Interviewer: The target is a LexA family transcriptional regulator from Pantoea dispersa.

Target sequence: MSSLTGKQQQTLDFIKGYIRANGMAPTMQEIAEGMGWRSPNAAQVHVDALKRKGLVTIRRGVSRGLSVVGGVGIDIPAGWMLVPIEPTEEMMLNKSGCQHHAWDDDKCPMRESRRIIWKHMIEAAPEVGK

Starting minibinder: QTPIPPSNLSPRTLNVINAIRRISEKIRRRRYRRRRLRRELRRALRLLAQLSDDERDLMDDEIMSHIYNIRRLYRRLAR

In silico complex, binder last:
Amino acid sequence: MSSLTGKQQQTLDFIKGYIRANGMAPTMQEIAEGMGWRSPNAAQVHVDALKRKGLVTIRRGVSRGLSVVGGVGIDIPAGWMLVPIEPTEEMMLNKSGCQHHAWDDDKCPMRESRRIIWKHMIEAAPEVGK
Amino acid sequence: QTPIPPSNLSPRTLNVINAIRRISEKIRRRRYRRRRLRRELRRALRLLAQLSDDERDLMDDEIMSHIYNIRRLYRRLAR
């Protein structure tokens, strides 16, 4: 397919960003507002152009039925990372070893202590953006 | 502040914009007969399709809104 025009690229970028931020597709009115257009009809013309180029799909009869082909990815803010809610075996293992044990014993109580501490830290963590 | 760049629309882009405006005004004033309007819509949409994506991208949101309305009306009249 040919490259996108400036407005086509900006429209696609807005749609992707909206989905990342809100977890749902924007309406045509929301696209128009975000792009500075006065009419959702203008947004529909640009979205139809993206659809013809195979970059979005529109589910008929569904509110917020616009989707981006290939998805939008996960937006992780600076200073944040994705971690498991339940600690993995590698996370519970202290590769530096316990100062007081030869780590031949799989019953070391520090494994359970690390699991409990992780749980408490996760529960206390702020929500992203707060 | 930089001056507003001049609008360097090609003559064929201007002709399409003007055709869209004329048809949209006829629709607004209800000054049309259905078969003649259908032919005028078809002609305008063919001219629009001959423009490049970059030429269409220079059209403002008012014209884009008219294009949307024209396409919808043409589909209804074609049925």

Every structure and outcome here is predicted, and none is measured.

What happens with Asp57→Asn + Ser65→Gly in the binder?

Designer: The modelled interaction gets weaker, so the starting design remains the baseline. Asp57, in binder helix 3, hydrogen-bonds to target Thr5 and the backbone of target Lys7, while Ser65 in helix 4 only grazes the target. The variant cannot be placed reliably. Asparagine removes a charge and glycine can loosen a helix, so either may be responsible.

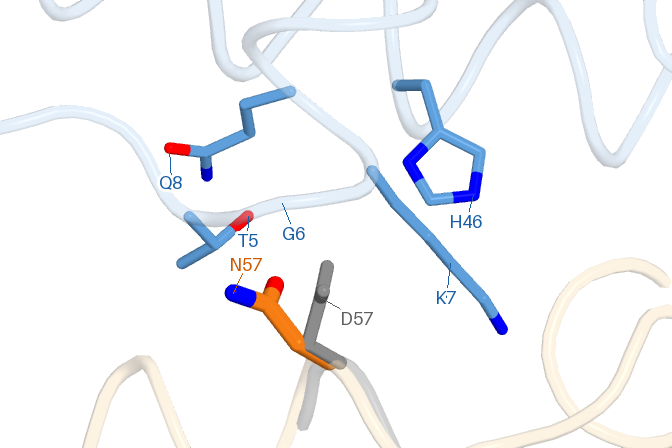
Asp57→Asn overlaid on the baseline pose near target Thr5, Gly6 and Lys7, with the old side chain gray, the new one orange and target residues blue. Throughout, dashed lines are the polar contacts of just the one model drawn; the description keeps to bonds found in a majority of the models.

Interviewer: How about Asp53→Lys + Asp57→Gly + Tyr68→Phe?

Designer: That is a predicted loss, with no dependable binding arrangement. Binder Asp53, in helix 3, forms a salt bridge with target Lys53, which a lysine would probably repel. Glycine removes the hydrogen-bonding side chain at 57, and phenylalanine drops the hydroxyl from a helix 4 ring that lies against target Asn41 and Gln44.

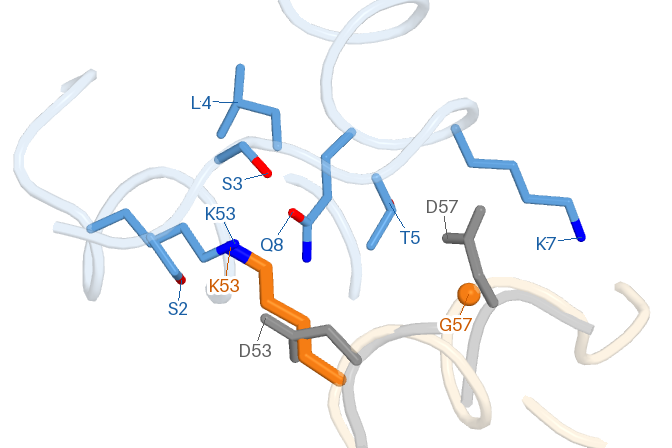
Asp57→Gly and Asp53→Lys overlaid on the baseline pose, with target Thr5, Lys7 and Lys53.

Interviewer: What does Ser24→Gly + Met64→Phe do?

Designer: The modelled interaction gets much stronger, and this becomes the baseline. Met64, in helix 4, rests against target Ala42 and Val45. Phenylalanine keeps both and also reaches target His46, suggesting that a broad, rigid ring fills this largely nonpolar patch better. Binder Asp57 gains a hydrogen bond to the target's Gly6 backbone, while binder Asn69 loses one to target Asn41. Position 24, in helix 1, has no lasting target contact, so Phe64 is the likelier cause, though it is not tested alone.

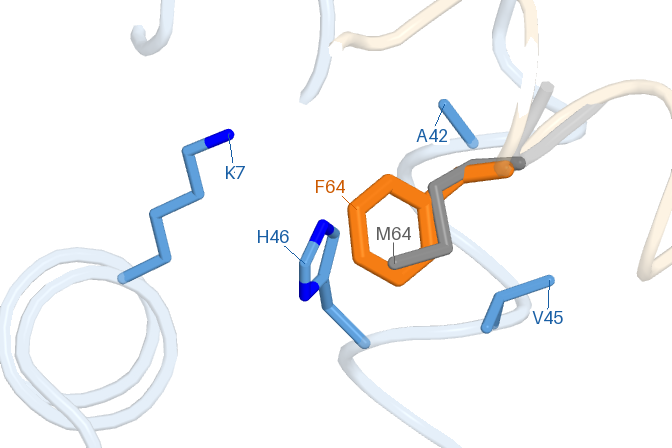
Met64→Phe with target Lys7, Ala42, Val45 and His46.

Interviewer: And Ser10→Thr + Asp54→Asn + Met59→Phe?

Designer: The set is predicted to be beneficial, and all three join the baseline. Loop residue 59 hydrogen-bonds to target Lys7 through its own backbone with either side chain. Position 54, in helix 3, still just brushes target Thr5, and loop position 10 stays out of the interface. Binder Ile67 even loses its packing against target Val45, so the contacts do not explain the gain.

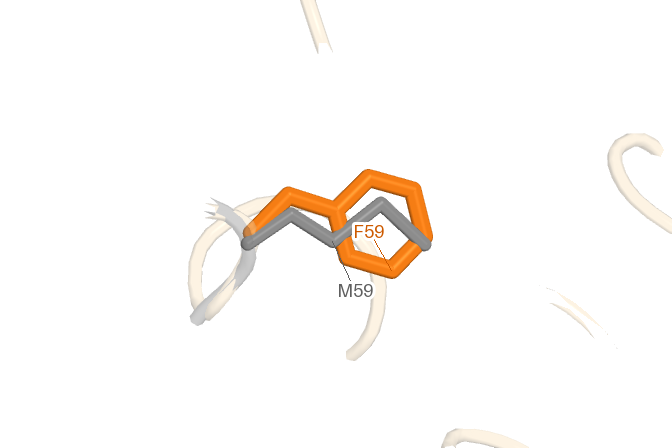
Met59→Phe, with no target residue close enough to draw.

Interviewer: What comes of Phe59→Ala + Phe64→Leu?

Designer: A large predicted loss, leaving the binder's placement uncertain. Leucine is hydrophobic but may not span target Ala42, Val45 and His46 as the ring does. Alanine could in principle keep the backbone bond to target Lys7, although it might alter the loop's shape.

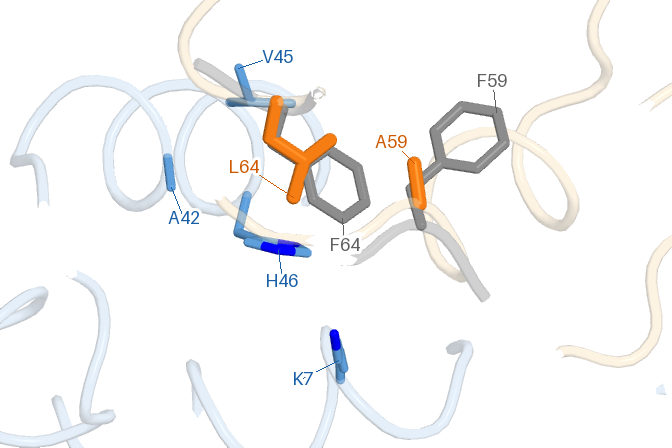
Phe64→Leu and Phe59→Ala with target Lys7, Ala42, Val45 and His46.

Interviewer: How does Asp57→Tyr + Glu62→Asp fare?

Designer: It is predicted to be strongly deleterious, and no trustworthy pose emerges. Asp57 bonds to target Thr5 and the backbone of Gly6 and Lys7, at the start of a target helix. Exposed backbone NH groups at such sites suit a small carboxylate, which tyrosine probably cannot mimic. Glu62, in helix 4, only skims target Arg38, but shortening it may also matter.

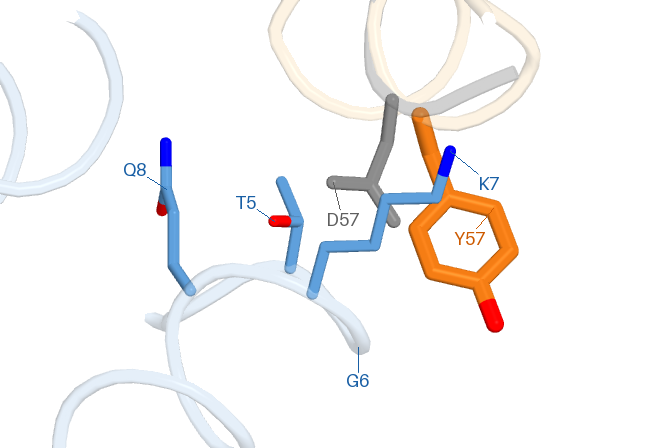
Asp57→Tyr overlaid on the baseline pose, with target Thr5, Gly6, Lys7 and Gln8.

Interviewer: What about Asp53→His + Asp61→Asn + Phe64→Met?

Designer: The modelled interaction gets much weaker. In the baseline, binder Asp53 pairs with target Lys53, while Asp61 in helix 4 lies against target Trp37 and holds target Arg38 by a salt bridge and a hydrogen bond to its backbone. The new contacts are uncertain, but removing both charges and the ring at 64 plausibly undermines several anchors at once.

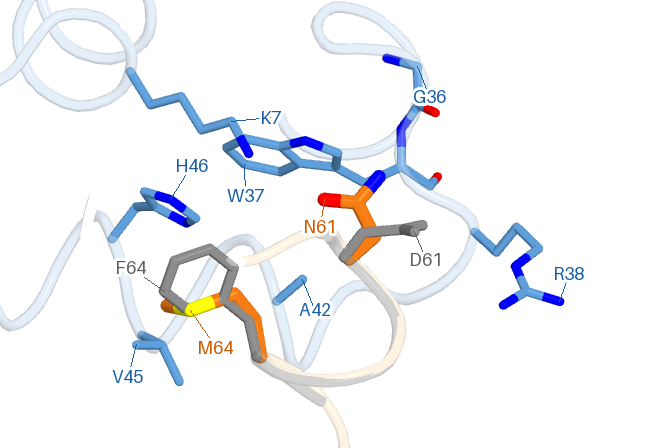
Phe64→Met and Asp61→Asn overlaid on the baseline pose, with target Trp37, Arg38, Ala42, Val45 and His46.

Interviewer: And Asp61→Trp + Phe64→Leu + Tyr68→Lys?

Designer: The predicted loss is large, without a settled pose. Tryptophan cannot replace the salt bridge to target Arg38, and leucine offers less surface than phenylalanine. Lysine puts a flexible, charged chain where the tyrosine ring covers target Asn41, Gln44 and Val45. Any of these could contribute.

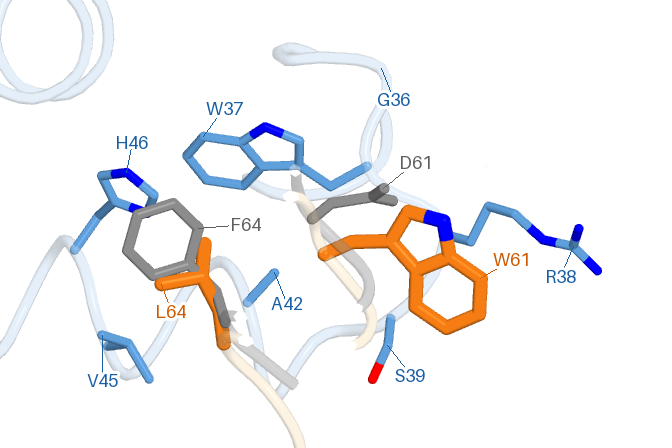
Asp61→Trp and Phe64→Leu with target Trp37, Arg38, Ala42, Val45 and His46.

Interviewer: What follows from Thr13→Gln + Ser65→Ala?

Designer: A predicted gain, making this the new baseline. Position 13, in helix 1, has no stable target contact, and Ala65 sits as lightly by target Ser39, Asn41 and Ala42 as serine does. However, binder Asn69 regains its hydrogen bond to target Asn41. Alanine and glutamine both favor helices more than the residues they replace, so either may steady the binder.

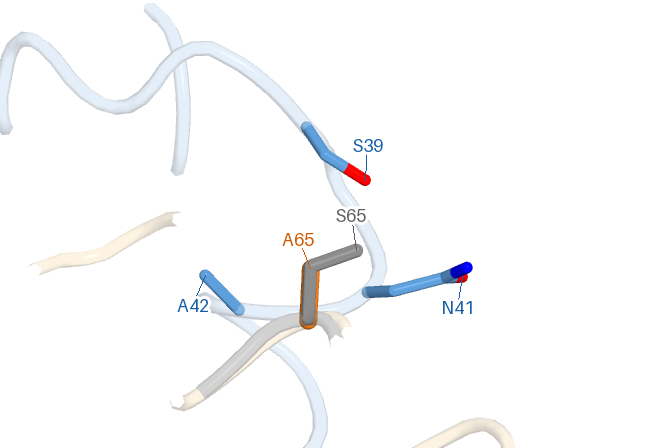
Ser65→Ala with target Ser39, Asn41 and Ala42.

Interviewer: How does Ile4→Thr + Arg33→Glu compare?

Designer: The modelled interaction becomes much weaker. Both are loop positions without a persistent target contact before or after. The bond from binder Asn69 to target Asn41 disappears, which hints at an indirect effect, but the contacts do not account for so large a drop.

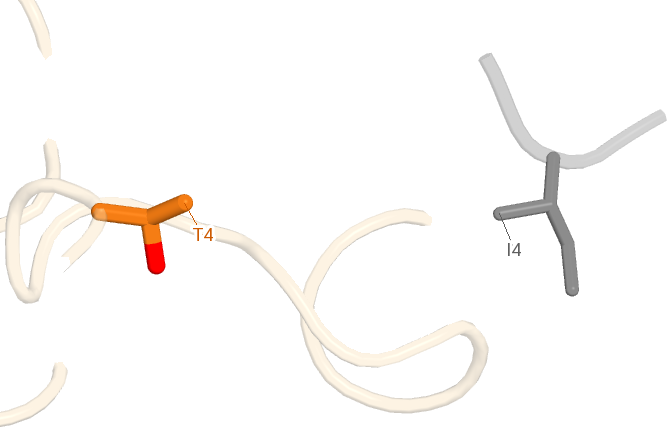
Ile4→Thr, with the baseline binder overlaid on the new pose and no target residue in drawing range.

Interviewer: What is the result of Pro5→Asp + Ile70→Val?

Designer: It is predicted to be deleterious. Neither loop position 5 nor position 70 in helix 4 engages the target steadily in either design, so the contacts offer no explanation. Losing proline's rigidity or some of isoleucine's bulk might affect the binder's own fold.

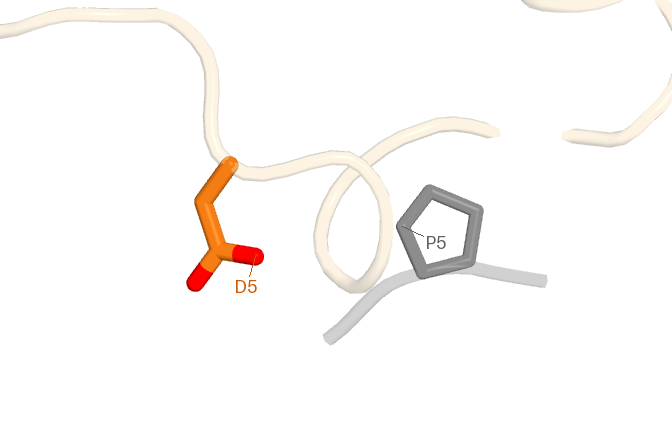
Pro5→Asp, with the baseline binder overlaid on the new pose and no target residue near enough to show.

Interviewer: And Asn54→Asp + His66→Asp?

Designer: The modelled interaction weakens. Residue 54 still only brushes target Thr5, and residue 66, in helix 4, has no regular target partner either way. Binder Glu62 actually gains a salt bridge to target Arg38, so the loss is unexplained. An extra salt bridge does not guarantee a better design.

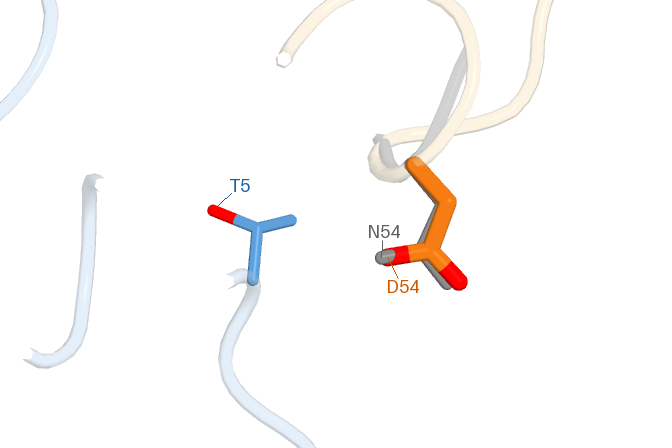
Asn54→Asp with target Thr5.

Interviewer: What happens with Leu58→Ser + Phe64→Tyr?

Designer: This brings a predicted loss. Tyrosine meets target Ala42, Val45 and His46 just as phenylalanine does, and residue 58, in helix 3, remains in glancing contact with target Lys7. The contacts do not reveal the cause. The added hydroxyl may be poorly accommodated, or serine may support the helix less well beside binder Asp57.

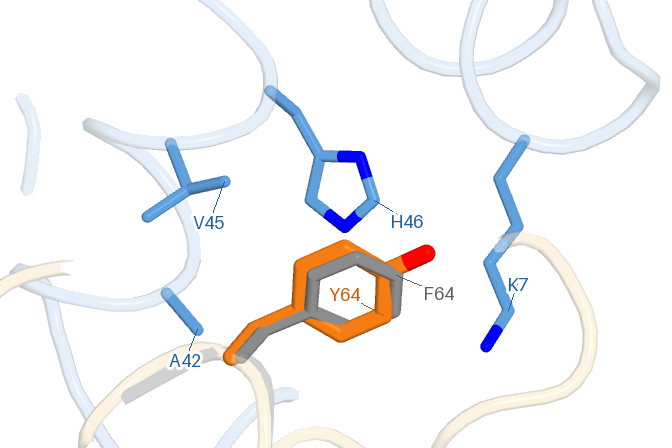
Phe64→Tyr with target Lys7, Ala42, Val45 and His46.

Interviewer: How about Ile4→Thr + Asn8→Leu?

Designer: It is predicted to be neutral, and the baseline stays. Neither loop position holds on to the target, and new hydrogen bonds from binder Gln1 to target Gly36 and Trp37 bring no clear advantage. Since Ile4→Thr is tolerated here, Arg33→Glu looks the likelier source of the earlier loss, unless Leu8 compensates.

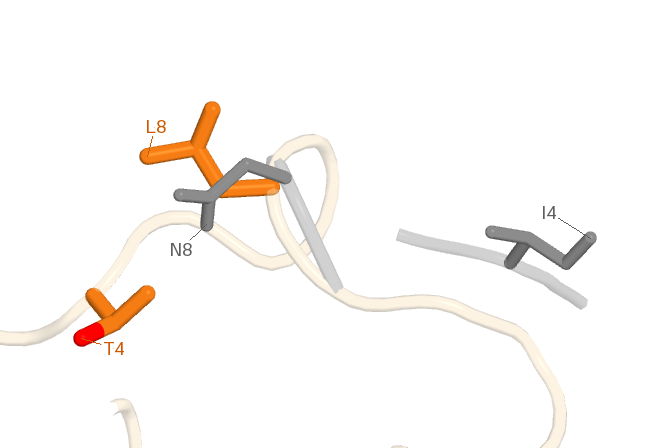
Ile4→Thr and Asn8→Leu, with the baseline binder overlaid on the new pose and no target residue in drawing range.

Interviewer: What does Glu62→Phe + Phe64→Leu give?

Designer: A much weaker modelled interaction, with no reliable placement. Every variant containing Leu64 fares poorly, consistent with the patch at target Ala42, Val45 and His46 preferring a ring. Leucine never comes alone, though, and here an acid near target Arg38 also becomes a bulky hydrophobic residue.

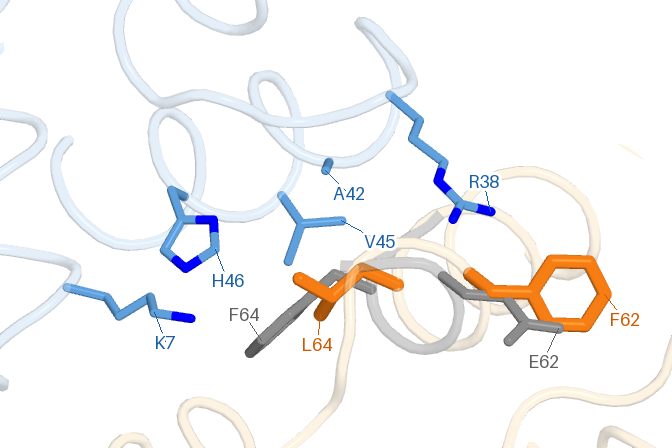
Phe64→Leu and Glu62→Phe with target Arg38, Ala42, Val45 and His46.

Interviewer: And Asp53→Ser + Glu62→Val?

Designer: The pair is predicted to be strongly deleterious, and its pose is unresolved. Serine cannot keep the salt bridge to target Lys53. Valine removes a negative charge near target Arg38 and suits a helix less well. Poorer charge matching is a reasonable inference.

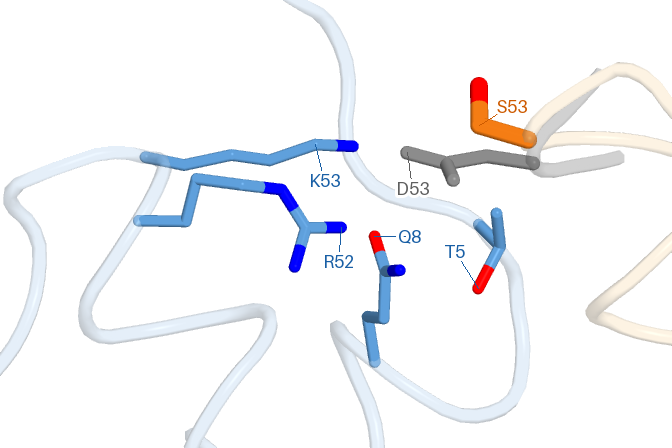
Asp53→Ser overlaid on the baseline pose, with target Thr5, Gln8, Arg52 and Lys53.

Interviewer: How does Asp57→Ala + Arg71→Tyr turn out?

Designer: As a large predicted loss, with no convincing pose. Arg71, in helix 4, sits near target Arg52, so replacing it could ease repulsion. But alanine cannot make the side-chain hydrogen bonds to target Thr5, Gly6 and Lys7, which probably outweighs any relief.

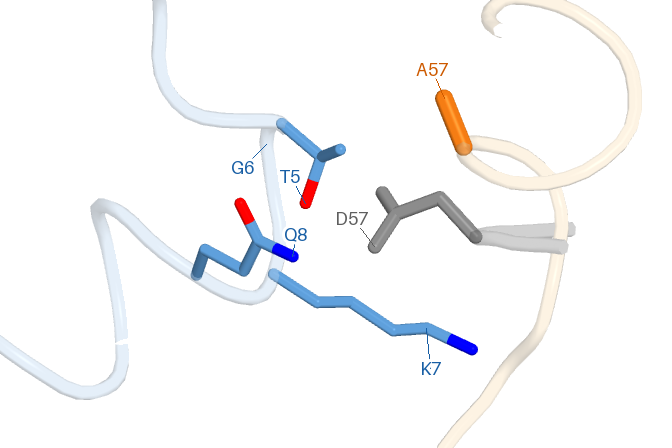
Asp57→Ala overlaid on the baseline pose, with target Thr5, Gly6, Lys7 and Gln8.

Interviewer: What about Asp61→Gln + Asn69→His?

Designer: The modelled interaction gets far weaker, and the new contacts cannot be assigned. Glutamine is longer than aspartate and uncharged, so it gives up the salt bridge to target Arg38 and may miss that residue's backbone. Histidine at 69, in helix 4, may also disturb the hydrogen bond to target Asn41.

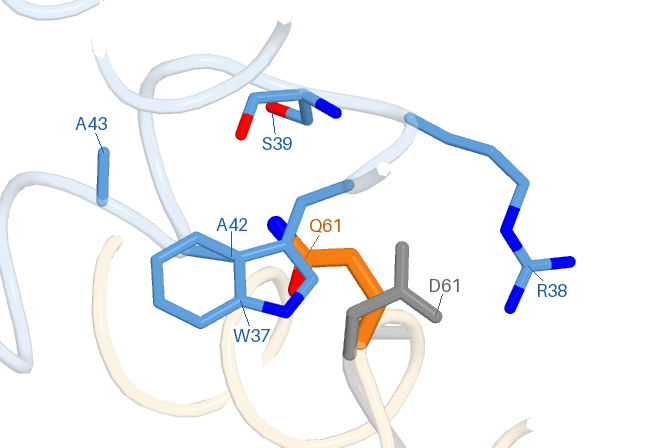
Asp61→Gln overlaid on the baseline pose, with target Trp37, Arg38 and Ser39.

Interviewer: And Gln1→Ser + Pro5→Asp + Glu25→Arg?

Designer: That variant is predicted to be deleterious. Ser1 gains a backbone-to-backbone hydrogen bond with target Gly36, while position 5 and helix 1 position 25 remain without steady target partners. The contacts leave the loss unexplained. Both variants carrying Pro5→Asp lose ground, but neither isolates it.

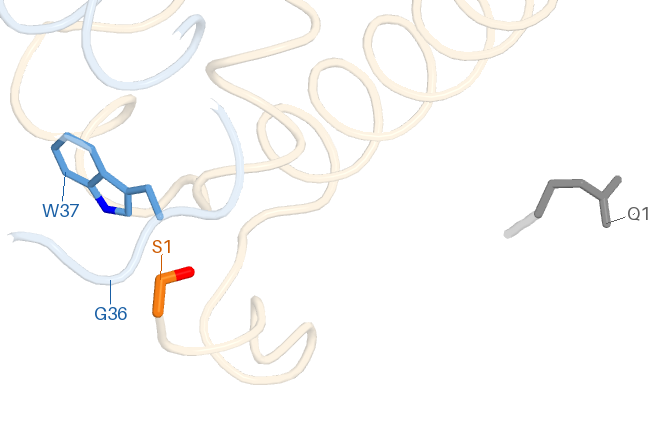
Gln1→Ser with target Gly36 and Trp37, the baseline binder overlaid on the new pose.

Interviewer: Which design is best overall?

Designer: The one carrying Ser10→Thr + Thr13→Gln + Ser24→Gly + Asp54→Asn + Met59→Phe + Met64→Phe + Ser65→Ala. Its modelled interaction is much stronger than the starting design's, and its interface is predicted with confidence.

Its sequence is: QTPIPPSNLTPRQLNVINAIRRIGEKIRRRRYRRRRLRRELRRALRLLAQLSDNERDLFDDEIFAHIYNIRRLYRRLAR

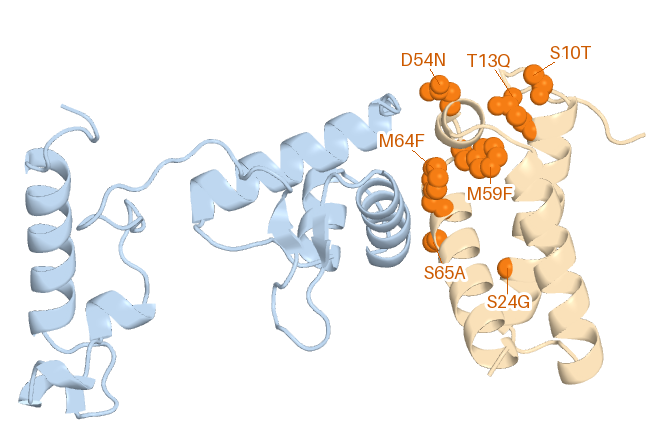
The final complex, with the target pale blue, the binder pale orange and side chains that differ from the start as orange spheres.

Interviewer: So what does this target want from a binder?

Designer: The predictions favor acidic anchors beside an aromatic contact, running from binder helix 3 into helix 4. Binder Asp57 meets the start of the target helix at Thr5, Gly6 and Lys7, and the backbone of residue 59 also bonds to target Lys7. Binder Asp53 pairs with target Lys53, and Asp60 and Asp61 with target Arg38. Phenylalanine is the favored residue at 64, against target Ala42, Val45 and His46. Nearby, the best design has a small, helix-friendly alanine at 65, Tyr68 across target Asn41, Gln44 and Val45, and Asn69 bonded to target Asn41.

The predictions argue against replacing binder Asp53, Asp57 or Asp61, or exchanging Phe64 for leucine, methionine or tyrosine. Variants that alter Glu62 also lose, despite its light contact. Because the changes come in groups, these preferences are inferred from patterns. Positions away from the interface are not automatically free to change, and a new hydrogen bond or salt bridge need not bring a predicted gain.